Engineer: The target is the KH type-2 domain of the GTPase Era from Thermosipho melanesiensis, with this sequence: TYEEIPHSVAVIVEEIKERDNGILYIRANIYVDRNSQKGIIIGNKGTMIKKIGQNARQEIEYLVGGKVFLDLHVKVKR

The starting antibody Fv, with heavy (HC) and light (LC) chains each numbered sequentially, is: VH: QVQLVQSGAEVKKPGASVKVSCKASGYTFISSFSHWVRQAPGQGLEWMGEIFPMYGTPNYNEKFKSRVTMTRDTSTSTVYMELSSLRSEDTAVYYCARSLIAQPLDLWGQGTTVTVSS VL: DIQMTQSPSSLSASVGDRVTITCRASQGIIDDLAWYQQKPGKAPKLLIYSADALETGVPSRFSGSGSGTDFTFTISSLQPEDIATYYCQQYSELPWTFGQGTKLEIK

The predicted pose of the binder on its target:
Amino acid sequence: TYEEIPHSVAVIVEEIKERDNGILYIRANIYVDRNSQKGIIIGNKGTMIKKIGQNARQEIEYLVGGKVFLDLHVKVKR
Amino acid sequence: QVQLVQSGAEVKKPGASVKVSCKASGYTFISSFSHWVRQAPGQGLEWMGEIFPMYGTPNYNEKFKSRVTMTRDTSTSTVYMELSSLRSEDTAVYYCARSLIAQPLDLWGQGTTVTVSS
Amino acid sequence: DIQMTQSPSSLSASVGDRVTITCRASQGIIDDLAWYQQKPGKAPKLLIYSADALETGVPSRFSGSGSGTDFTFTISSLQPEDIATYYCQQYSELPWTFGQGTKLEIK
Repeated sequence: TYEEIPHSVAVIVEEIKERDNGILYIRANIYVDRNSQKGIIIGNKGTMIKKIGQNARQEIEYLVGGKVFLDLHVKVKR
Repeated sequence: QVQLVQSGAEVKKPGASVKVSCKASGYTFISSFSHWVRQAPGQGLEWMGEIFPMYGTPNYNEKFKSRVTMTRDTSTSTVYMELSSLRSEDTAVYYCARSLIAQPLDLWGQGTTVTVSS
Repeated sequence: DIQMTQSPSSLSASVGDRVTITCRASQGIIDDLAWYQQKPGKAPKLLIYSADALETGVPSRFSGSGSGTDFTFTISSLQPEDIATYYCQQYSELPWTFGQGTKLEIK
């Protein structure tokens, strides 16, 4: 069963570039607040963040019409 | 430089435990998954489990869950795998490896040979 | 658990030959499939991710294709340094699982 993404999450794209092999590289940070970092976005020992990454890459590939390398990082807001 | 460096080879007797370390450098340890994969002599690769250091609680392959403990030390960027109640069939090379979120194993340690013999 | 079945288990080919290895998943994994090369005494090396994406620094003679359950790995012109065992691996769901491996020899 799919779980919803928490309200305390922010996603910021830091970099977009085309690699030498034609693959679009995207670096994005997912920011969580300190109260939620252990449970919400990472979810069930990291399985939630994996699903987020898998789904996001596929949607971006659909939008751009090409292969994407999605480099996600989870960070804690101050 | 980006690398994973593992502890040295171990020789153990049946029934003992072994703890292998894997030190990460050159990347953001806390936001990448660390994995353990083993390979028995002449055999294929077998995923044992993973840990996301920011979270700290591992996911184990059910095959090993009763005997394996994976931990991490974020201050030293090191992951550990401990396998207890060793049997001769646990003789293998044990690799640590890294994956970025939703990606496969793009960085591997050099491997640690564990030999279990009487 | 998703079982990964590779074919063939071993293969012998000449320098310059086109080599094809297949991998089948027991259930759909979309394109969450990787190919690794392992030389004797060494750790595996990632060659291909997302079924068809070439890892940085990997020669262009290596390629992958497929989606769903059926995947193919190809070396367009076999080189002497390609002697290795090749593994497919799904990373769609836990536990992560590997194919049995394909041992490639040069004749």

Analyst: All structures and binding outcomes here are computed predictions, not measurements.

Engineer: The first trial is HC Phe33Met/Tyr55His. Phe33 lies against target Gly46, Ile49 and Lys50, and Tyr55 against target Ile42 and Lys45. Is this favourable or unfavourable for binding?

Analyst: Strongly unfavourable, by prediction, so the start remains the working design. No reliable bound arrangement emerges. Both positions lose a large six-membered ring, which may cost packing, but their effects cannot be separated.

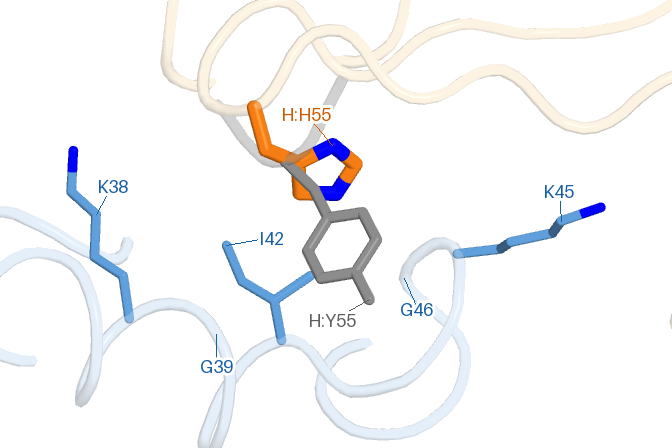
HC Tyr55His near target Ile42 and Lys45, with the old side chain gray, the new one orange and target residues blue. In every panel, a dashed line is a polar contact in that particular model; the discussion ignores those that don't recur across predictions.

Engineer: Suppose HC Asn59Phe and LC Thr56Trp are introduced. Asn59 touches target Lys45 and hydrogen-bonds to its backbone, while Thr56 only grazes target Arg19. What happens to binding?

Analyst: It is predicted to weaken. Phe59 still touches Lys45 but cannot make the hydrogen bond, and Trp56 finds no lasting partner. HC Tyr55 gains contact with target Asn44, and LC Ser50 with target Lys67, yet that apparently does not offset losing a polar interaction with nothing comparable in its place.

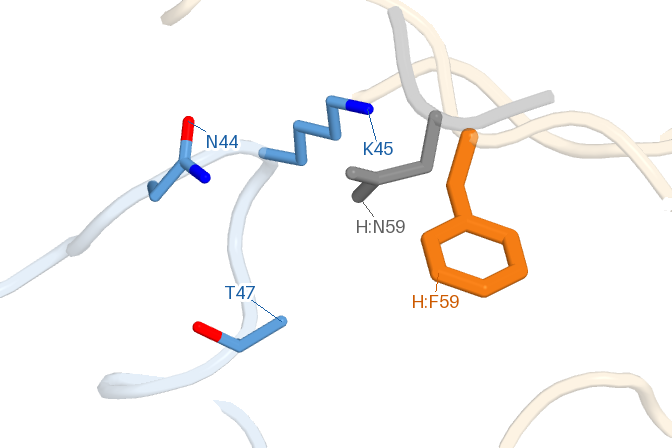
HC Asn59Phe beside target Asn44, Lys45 and Thr47.

Engineer: HC Met54, in CDR-H2, touches target Ile42 and Val74. What is the binding consequence of Met54Tyr?

Analyst: Decline, in the prediction. Tyr54 keeps Ile42, reaches target Lys38 and Gly39, and hydrogen-bonds to the target's Asn35 backbone, but leaves Val74. Its neighbours shift too: HC Phe33 loses target Ile49, and HC Ile101 loses target Leu72. The rigid ring probably disturbs hydrophobic packing that flexible methionine accommodates.

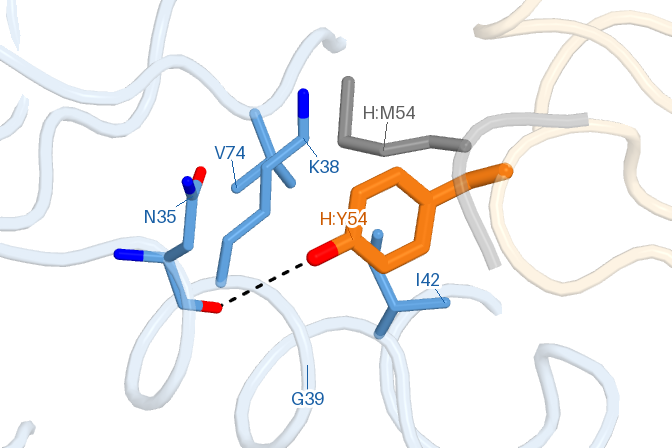
HC Met54Tyr among target Asn35, Lys38, Gly39, Ile42 and Val74.

Engineer: HC Ser31 brushes target His73 and Val74, and HC Thr57 rests against target Lys45. Does Ser31Arg/Thr57Val bind any differently from the working design?

Analyst: Yes, more weakly in the model, and its placement is uncertain. Arginine may be a poor match for this lysine-rich face, and valine removes a hydroxyl beside Lys45. Either could be responsible.

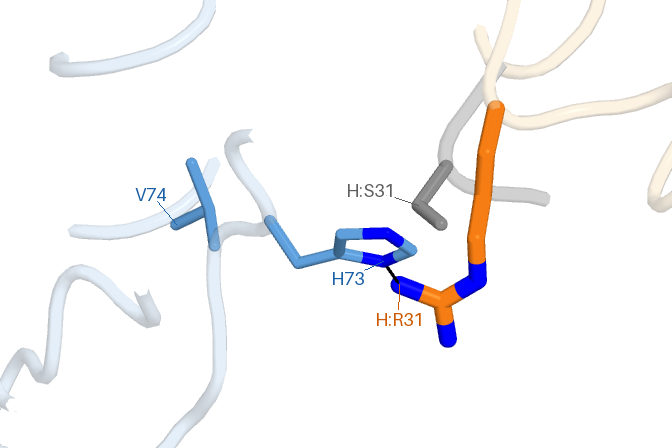
HC Ser31Arg near target His73 and Val74.

Engineer: LC Ser92, in CDR-L3, makes only glancing contact with target Gln54. Is Ser92Ala a stronger binder?

Analyst: No, it is predicted to be equivalent, and the working design stays. Alanine grazes Gln54 just as serine does, so the hydroxyl seems to contribute little.

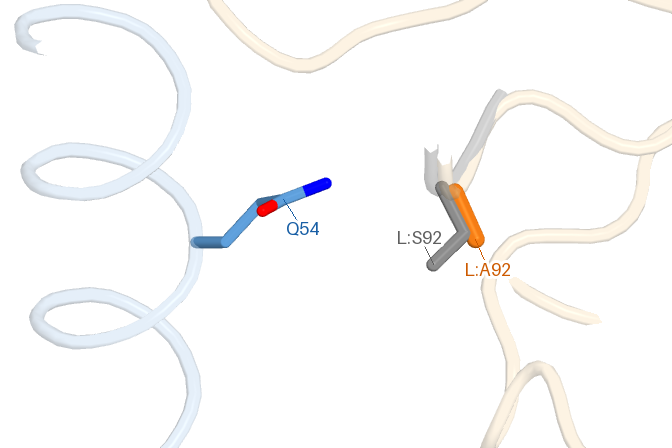
LC Ser92Ala beside target Gln54.

Engineer: Next come HC Tyr55Arg and LC Asp52Trp. Tyr55 contacts target Ile42 and Lys45, and Asp52 forms a salt bridge with target Lys67. Is this variant going to bind worse?

Analyst: Yes, worse, according to the prediction. Arg55 retains Ile42 but loses Lys45, and Trp52 touches Lys67 without pairing with its charge. Both substitutions make the binder more positive opposite lysines, a plausible reason for the decline.

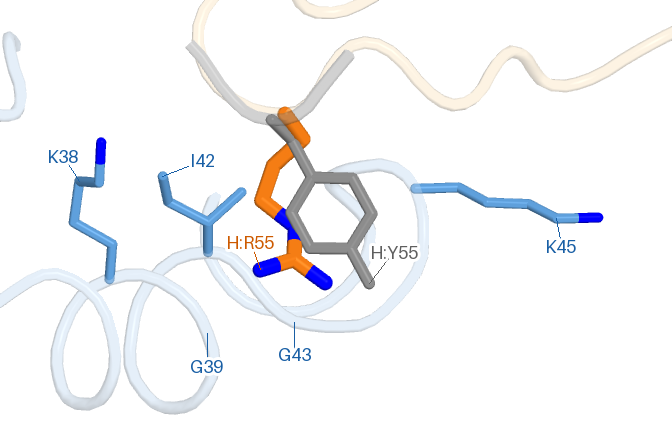
HC Tyr55Arg near target Lys38, Ile42 and Lys45.

Engineer: LC Tyr49 is a framework residue lying against target Phe69. Is Tyr49Pro favourable or unfavourable?

Analyst: It is predicted to be very unfavourable, with no dependable binding geometry. Proline removes the aromatic partner of Phe69 and, lacking a backbone NH, may also distort the approach to CDR-L2.

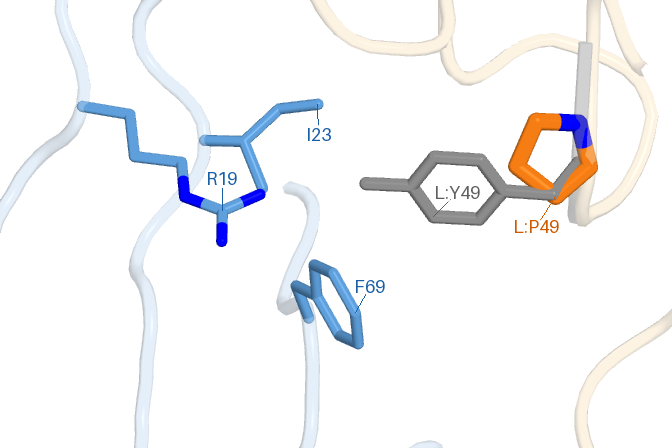
LC Tyr49Pro near target Arg19, Ile23 and Phe69.

Engineer: Suppose the substitutions are LC Tyr49Leu/Ser50Ala. Tyr49 meets target Phe69, and the Ser50 backbone hydrogen-bonds to target Lys67. What happens then?

Analyst: Binding is expected to weaken. Leu49 still meets Phe69 and Ala50 keeps the backbone bond, so the contacts offer no clear explanation. Leucine may cover Phe69 less well than a ring does, though alanine could share the blame.

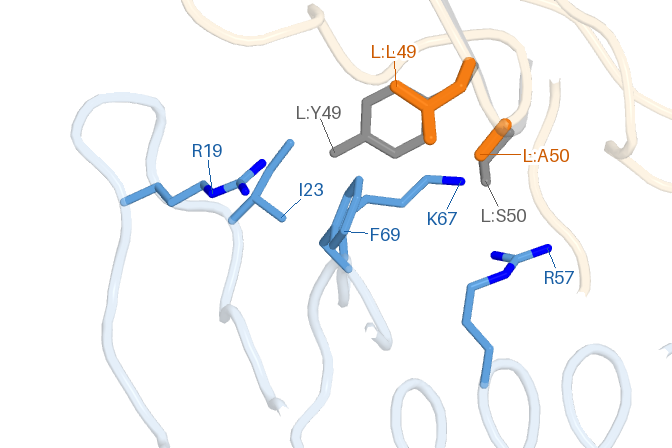
LC Tyr49Leu/Ser50Ala near target Arg57, Lys67 and Phe69.

Engineer: HC Phe33 sits against target Gly46, Ile49 and Lys50, and HC Ala102 against target Gly53 and Gln54. How would you sum up Phe33Gln/Ala102Asp?

Analyst: A steep predicted decline, without a convincing bound structure. Glutamine puts a polar group where a ring was. Aspartate adds bulk and charge where a methyl group fits close to a target helix, so both are plausible causes.

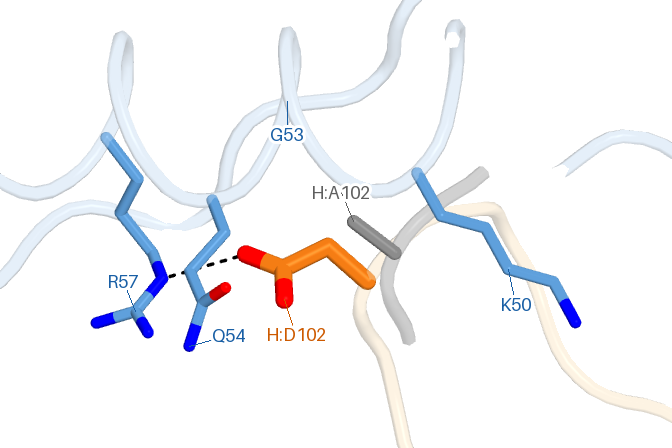
HC Ala102Asp near target Lys50, Gly53, Gln54 and Arg57.

Engineer: Would HC Phe33Lys alone, replacing that same ring against target Gly46, Ile49 and Lys50, change binding?

Analyst: Yes, it is predicted to bind far more weakly, and no trustworthy complex forms. This trial isolates position 33. Lysine may be repelled by target Lys50, but the poor results of the methionine and glutamine variants also fit a need for the ring itself.

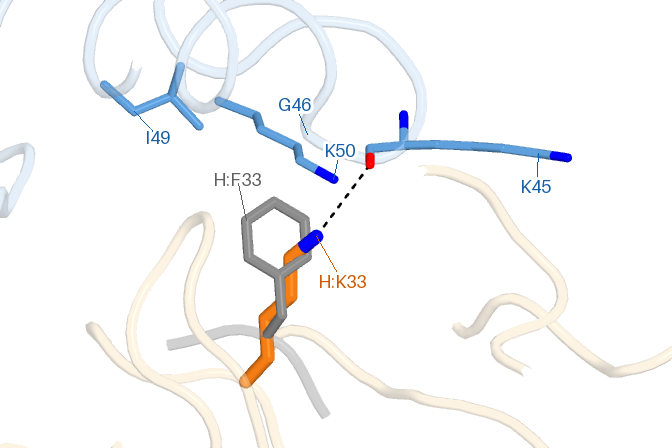
HC Phe33Lys near target Lys45, Gly46, Ile49 and Lys50.

Engineer: HC Ile101, in CDR-H3, contacts target Ile49 and Leu72, and LC Ile30 contacts target Gln58. Is HC Ile101Met with LC Ile30His a stronger binder?

Analyst: No, it is predicted to be much weaker, and the model cannot place it with confidence. Branched isoleucine may fit between the target's helix and strand better than methionine, but the histidine's effect is mixed in.

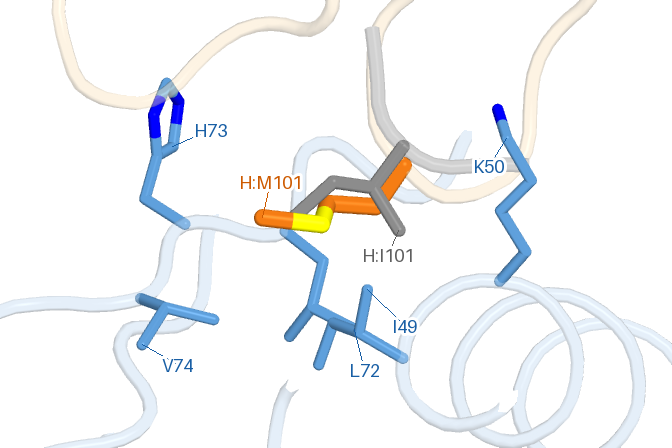
HC Ile101Met near target Ile49, Leu72 and Val74.

Engineer: Now take LC Ile30Pro/Ser50His. Ile30 touches target Gln58, and Ser50 bonds through its backbone to target Lys67. Is this going to bind worse?

Analyst: No, better in the prediction, and it becomes the working design. Pro30 has no steady target contact, while His50 lies against target Arg57 and hydrogen-bonds to it. The larger ring probably reaches surface that serine cannot, although proline might help by stiffening CDR-L1. Touching Gln58 appears dispensable.

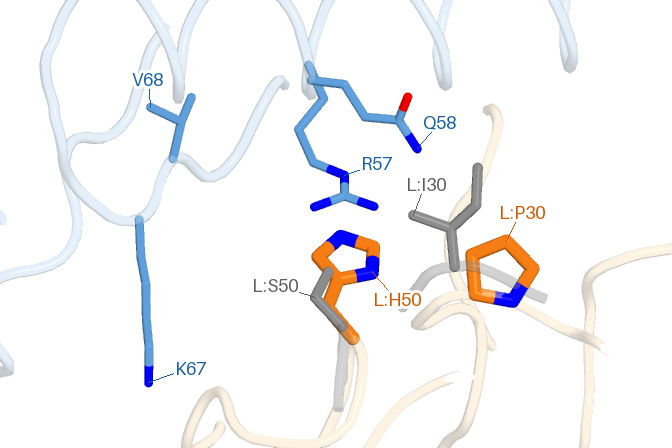
LC Ile30Pro/Ser50His near target Arg57, Gln58, Lys67 and Val68.

Engineer: On that background, LC Leu54 has a backbone hydrogen bond to target Asn21, and LC Leu94 skims target Thr47 and Lys50. Is Leu54Ile/Leu94Phe favourable or unfavourable?

Analyst: Unfavourable, as modelled. Ile54 preserves the bond and Phe94 settles against Lys50, but HC Asn59 loses its hydrogen bond to the target's Lys45 backbone. The added bulk may nudge that part of the interface out of position.

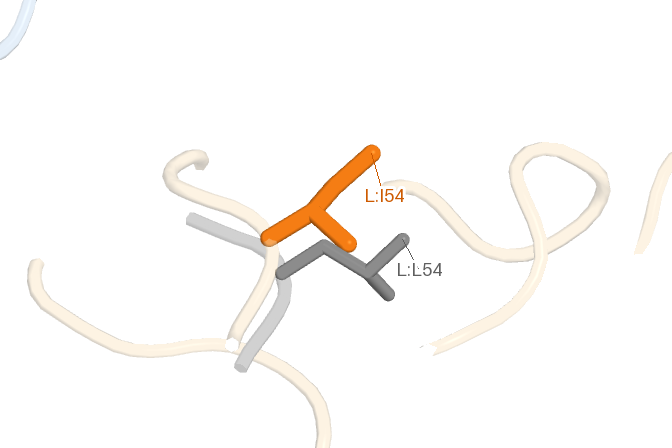
LC Leu54Ile, with no target residue close enough to be drawn.

Engineer: Suppose HC Phe52Leu/Tyr55Asp goes into CDR-H2. Both original rings touch target Ile42, and Tyr55 also touches target Lys45. What happens to binding?

Analyst: It is predicted to improve, and both substitutions join the working design. Leu52 maintains the Ile42 contact, and Asp55 lies against Lys45. A negative charge may suit this basic region, consistent with the poorer arginine variant. No salt bridge from Asp55 appears, however, and leucine could be contributing.

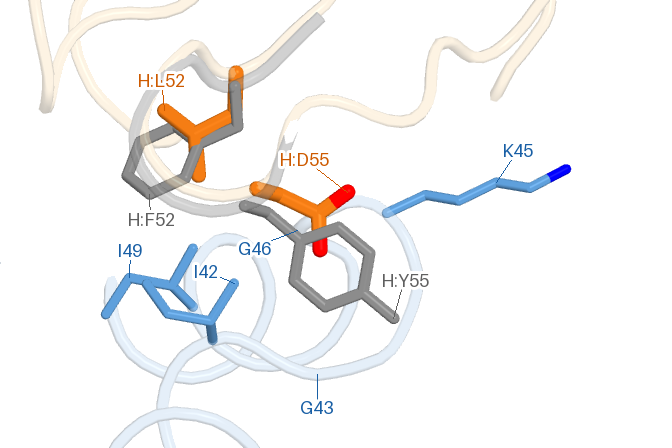
HC Phe52Leu/Tyr55Asp near target Ile42, Lys45 and Ile49.

Engineer: In this working design, HC Ser31 touches and hydrogen-bonds to target His73. What is the consequence of Ser31Trp?

Analyst: Improvement, by prediction, so it is carried forward. Trp31 spans target Ile42, His73 and Val74. HC Thr28 gains target His73, HC Asp55 gains target Ile42, and HC Leu100 gains target Asp71. Some contacts go, including HC Met54 with target Val74 and the LC His50 hydrogen bond to target Arg57. The broad indole probably covers enough nonpolar surface to outweigh them, which arginine may be unable to do.

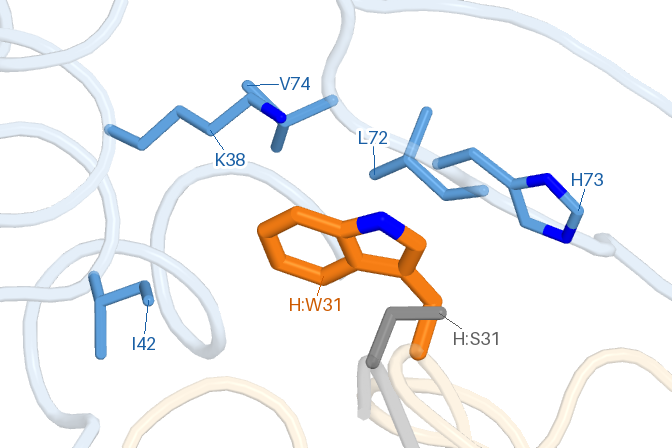
HC Ser31Trp among target Lys38, Ile42, Leu72, His73 and Val74.

Engineer: HC Ile30 has no regular target partner, while HC Leu100 contacts target Phe69 and Asp71. Does Ile30Glu/Leu100Pro bind any differently?

Analyst: Yes, far more weakly in the prediction. Glu30 finds no partner either, and Pro100 keeps Phe69 but loses Asp71. HC Leu52, Met54 and Asp55 all leave target Ile42, despite a few gains elsewhere. Proline may reshape CDR-H3 and tilt the binder, though glutamate cannot be excluded.

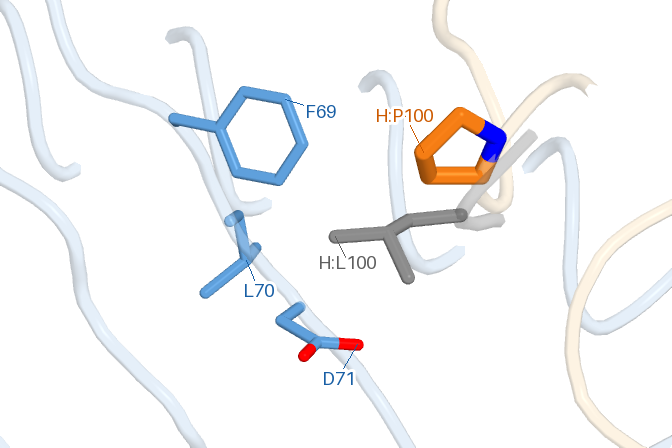
HC Leu100Pro near target Phe69, Leu70 and Asp71.

Engineer: HC Asn59 touches target Lys45 and bonds to its backbone, and LC Asp52 pairs with target Lys67. Is HC Asn59Asp with LC Asp52Asn a stronger binder?

Analyst: No, it is predicted to be equivalent, so the working design is unchanged. Asp59 trades the backbone bond for a salt bridge with Lys45, while Asn52 trades its salt bridge for a hydrogen bond to Lys67. The exchanges may roughly cancel.

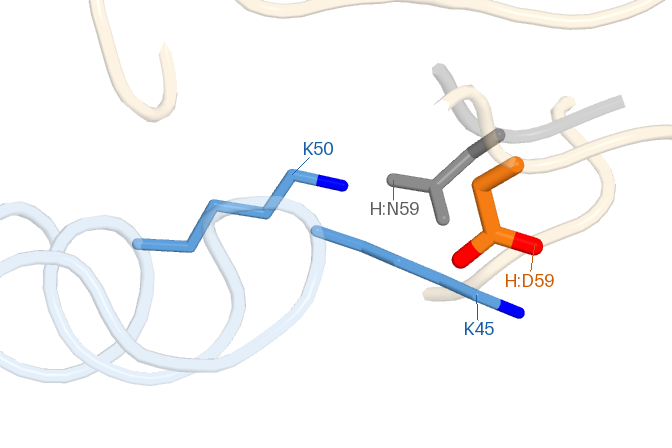
HC Asn59Asp near target Lys45 and Lys50.

Engineer: Which design is best overall?

Analyst: The one carrying HC Ser31Trp/Phe52Leu/Tyr55Asp and LC Ile30Pro/Ser50His. It is predicted to bind far better than the start, with moderate confidence in its interface. Its sequence is: VH: QVQLVQSGAEVKKPGASVKVSCKASGYTFIWSFSHWVRQAPGQGLEWMGEILPMDGTPNYNEKFKSRVTMTRDTSTSTVYMELSSLRSEDTAVYYCARSLIAQPLDLWGQGTTVTVSS VL: DIQMTQSPSSLSASVGDRVTITCRASQGIPDDLAWYQQKPGKAPKLLIYHADALETGVPSRFSGSGSGTDFTFTISSLQPEDIATYYCQQYSELPWTFGQGTKLEIK

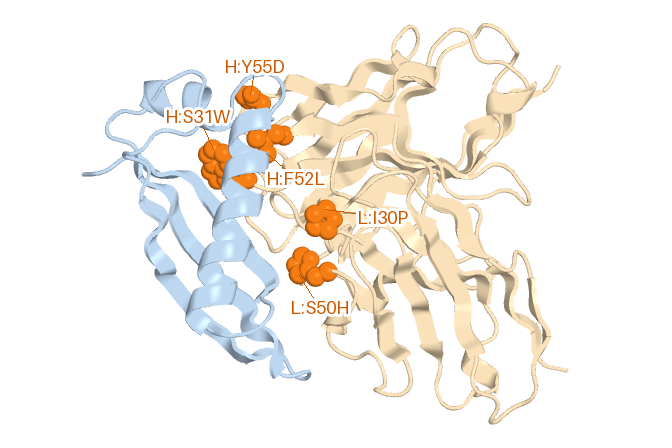
The whole final complex, with the target pale blue, the binder pale orange and side chains that differ from the start as orange spheres.

Engineer: What does this target want from a binder?

Analyst: The predictions favour hydrophobic packing flanked by acidic partners for the target's basic residues. On the HC, they favour tryptophan at 31 across target Ile42, His73 and Val74, phenylalanine at 33 against target Lys50, and flexible methionine at 54. The preferred design also has HC Leu52 and Asp55 by target Ile42, Ile101 against target Ile49 and Leu72, and a small Ala102 at the helix. Target Phe69 is met by CDR-H3 and aromatic LC Tyr49, and target Arg57 by LC His50.

The charged partners are HC Glu50 for target Lys50, LC Asp31 and Asp32 for target Arg57, LC Asp31 and Asp52 for target Lys67, and LC Glu55 for target Arg19. HC position 59 seems to suit a polar or acidic partner for target Lys45.

The predictions argue against replacing HC Phe33, putting tyrosine at HC 54 or putting proline at LC 49. With less certainty, since those substitutions come in pairs, they also discourage proline at HC 100, arginine at HC 31 or 55, and exchanging polar partners of the target's lysines for bulky rings.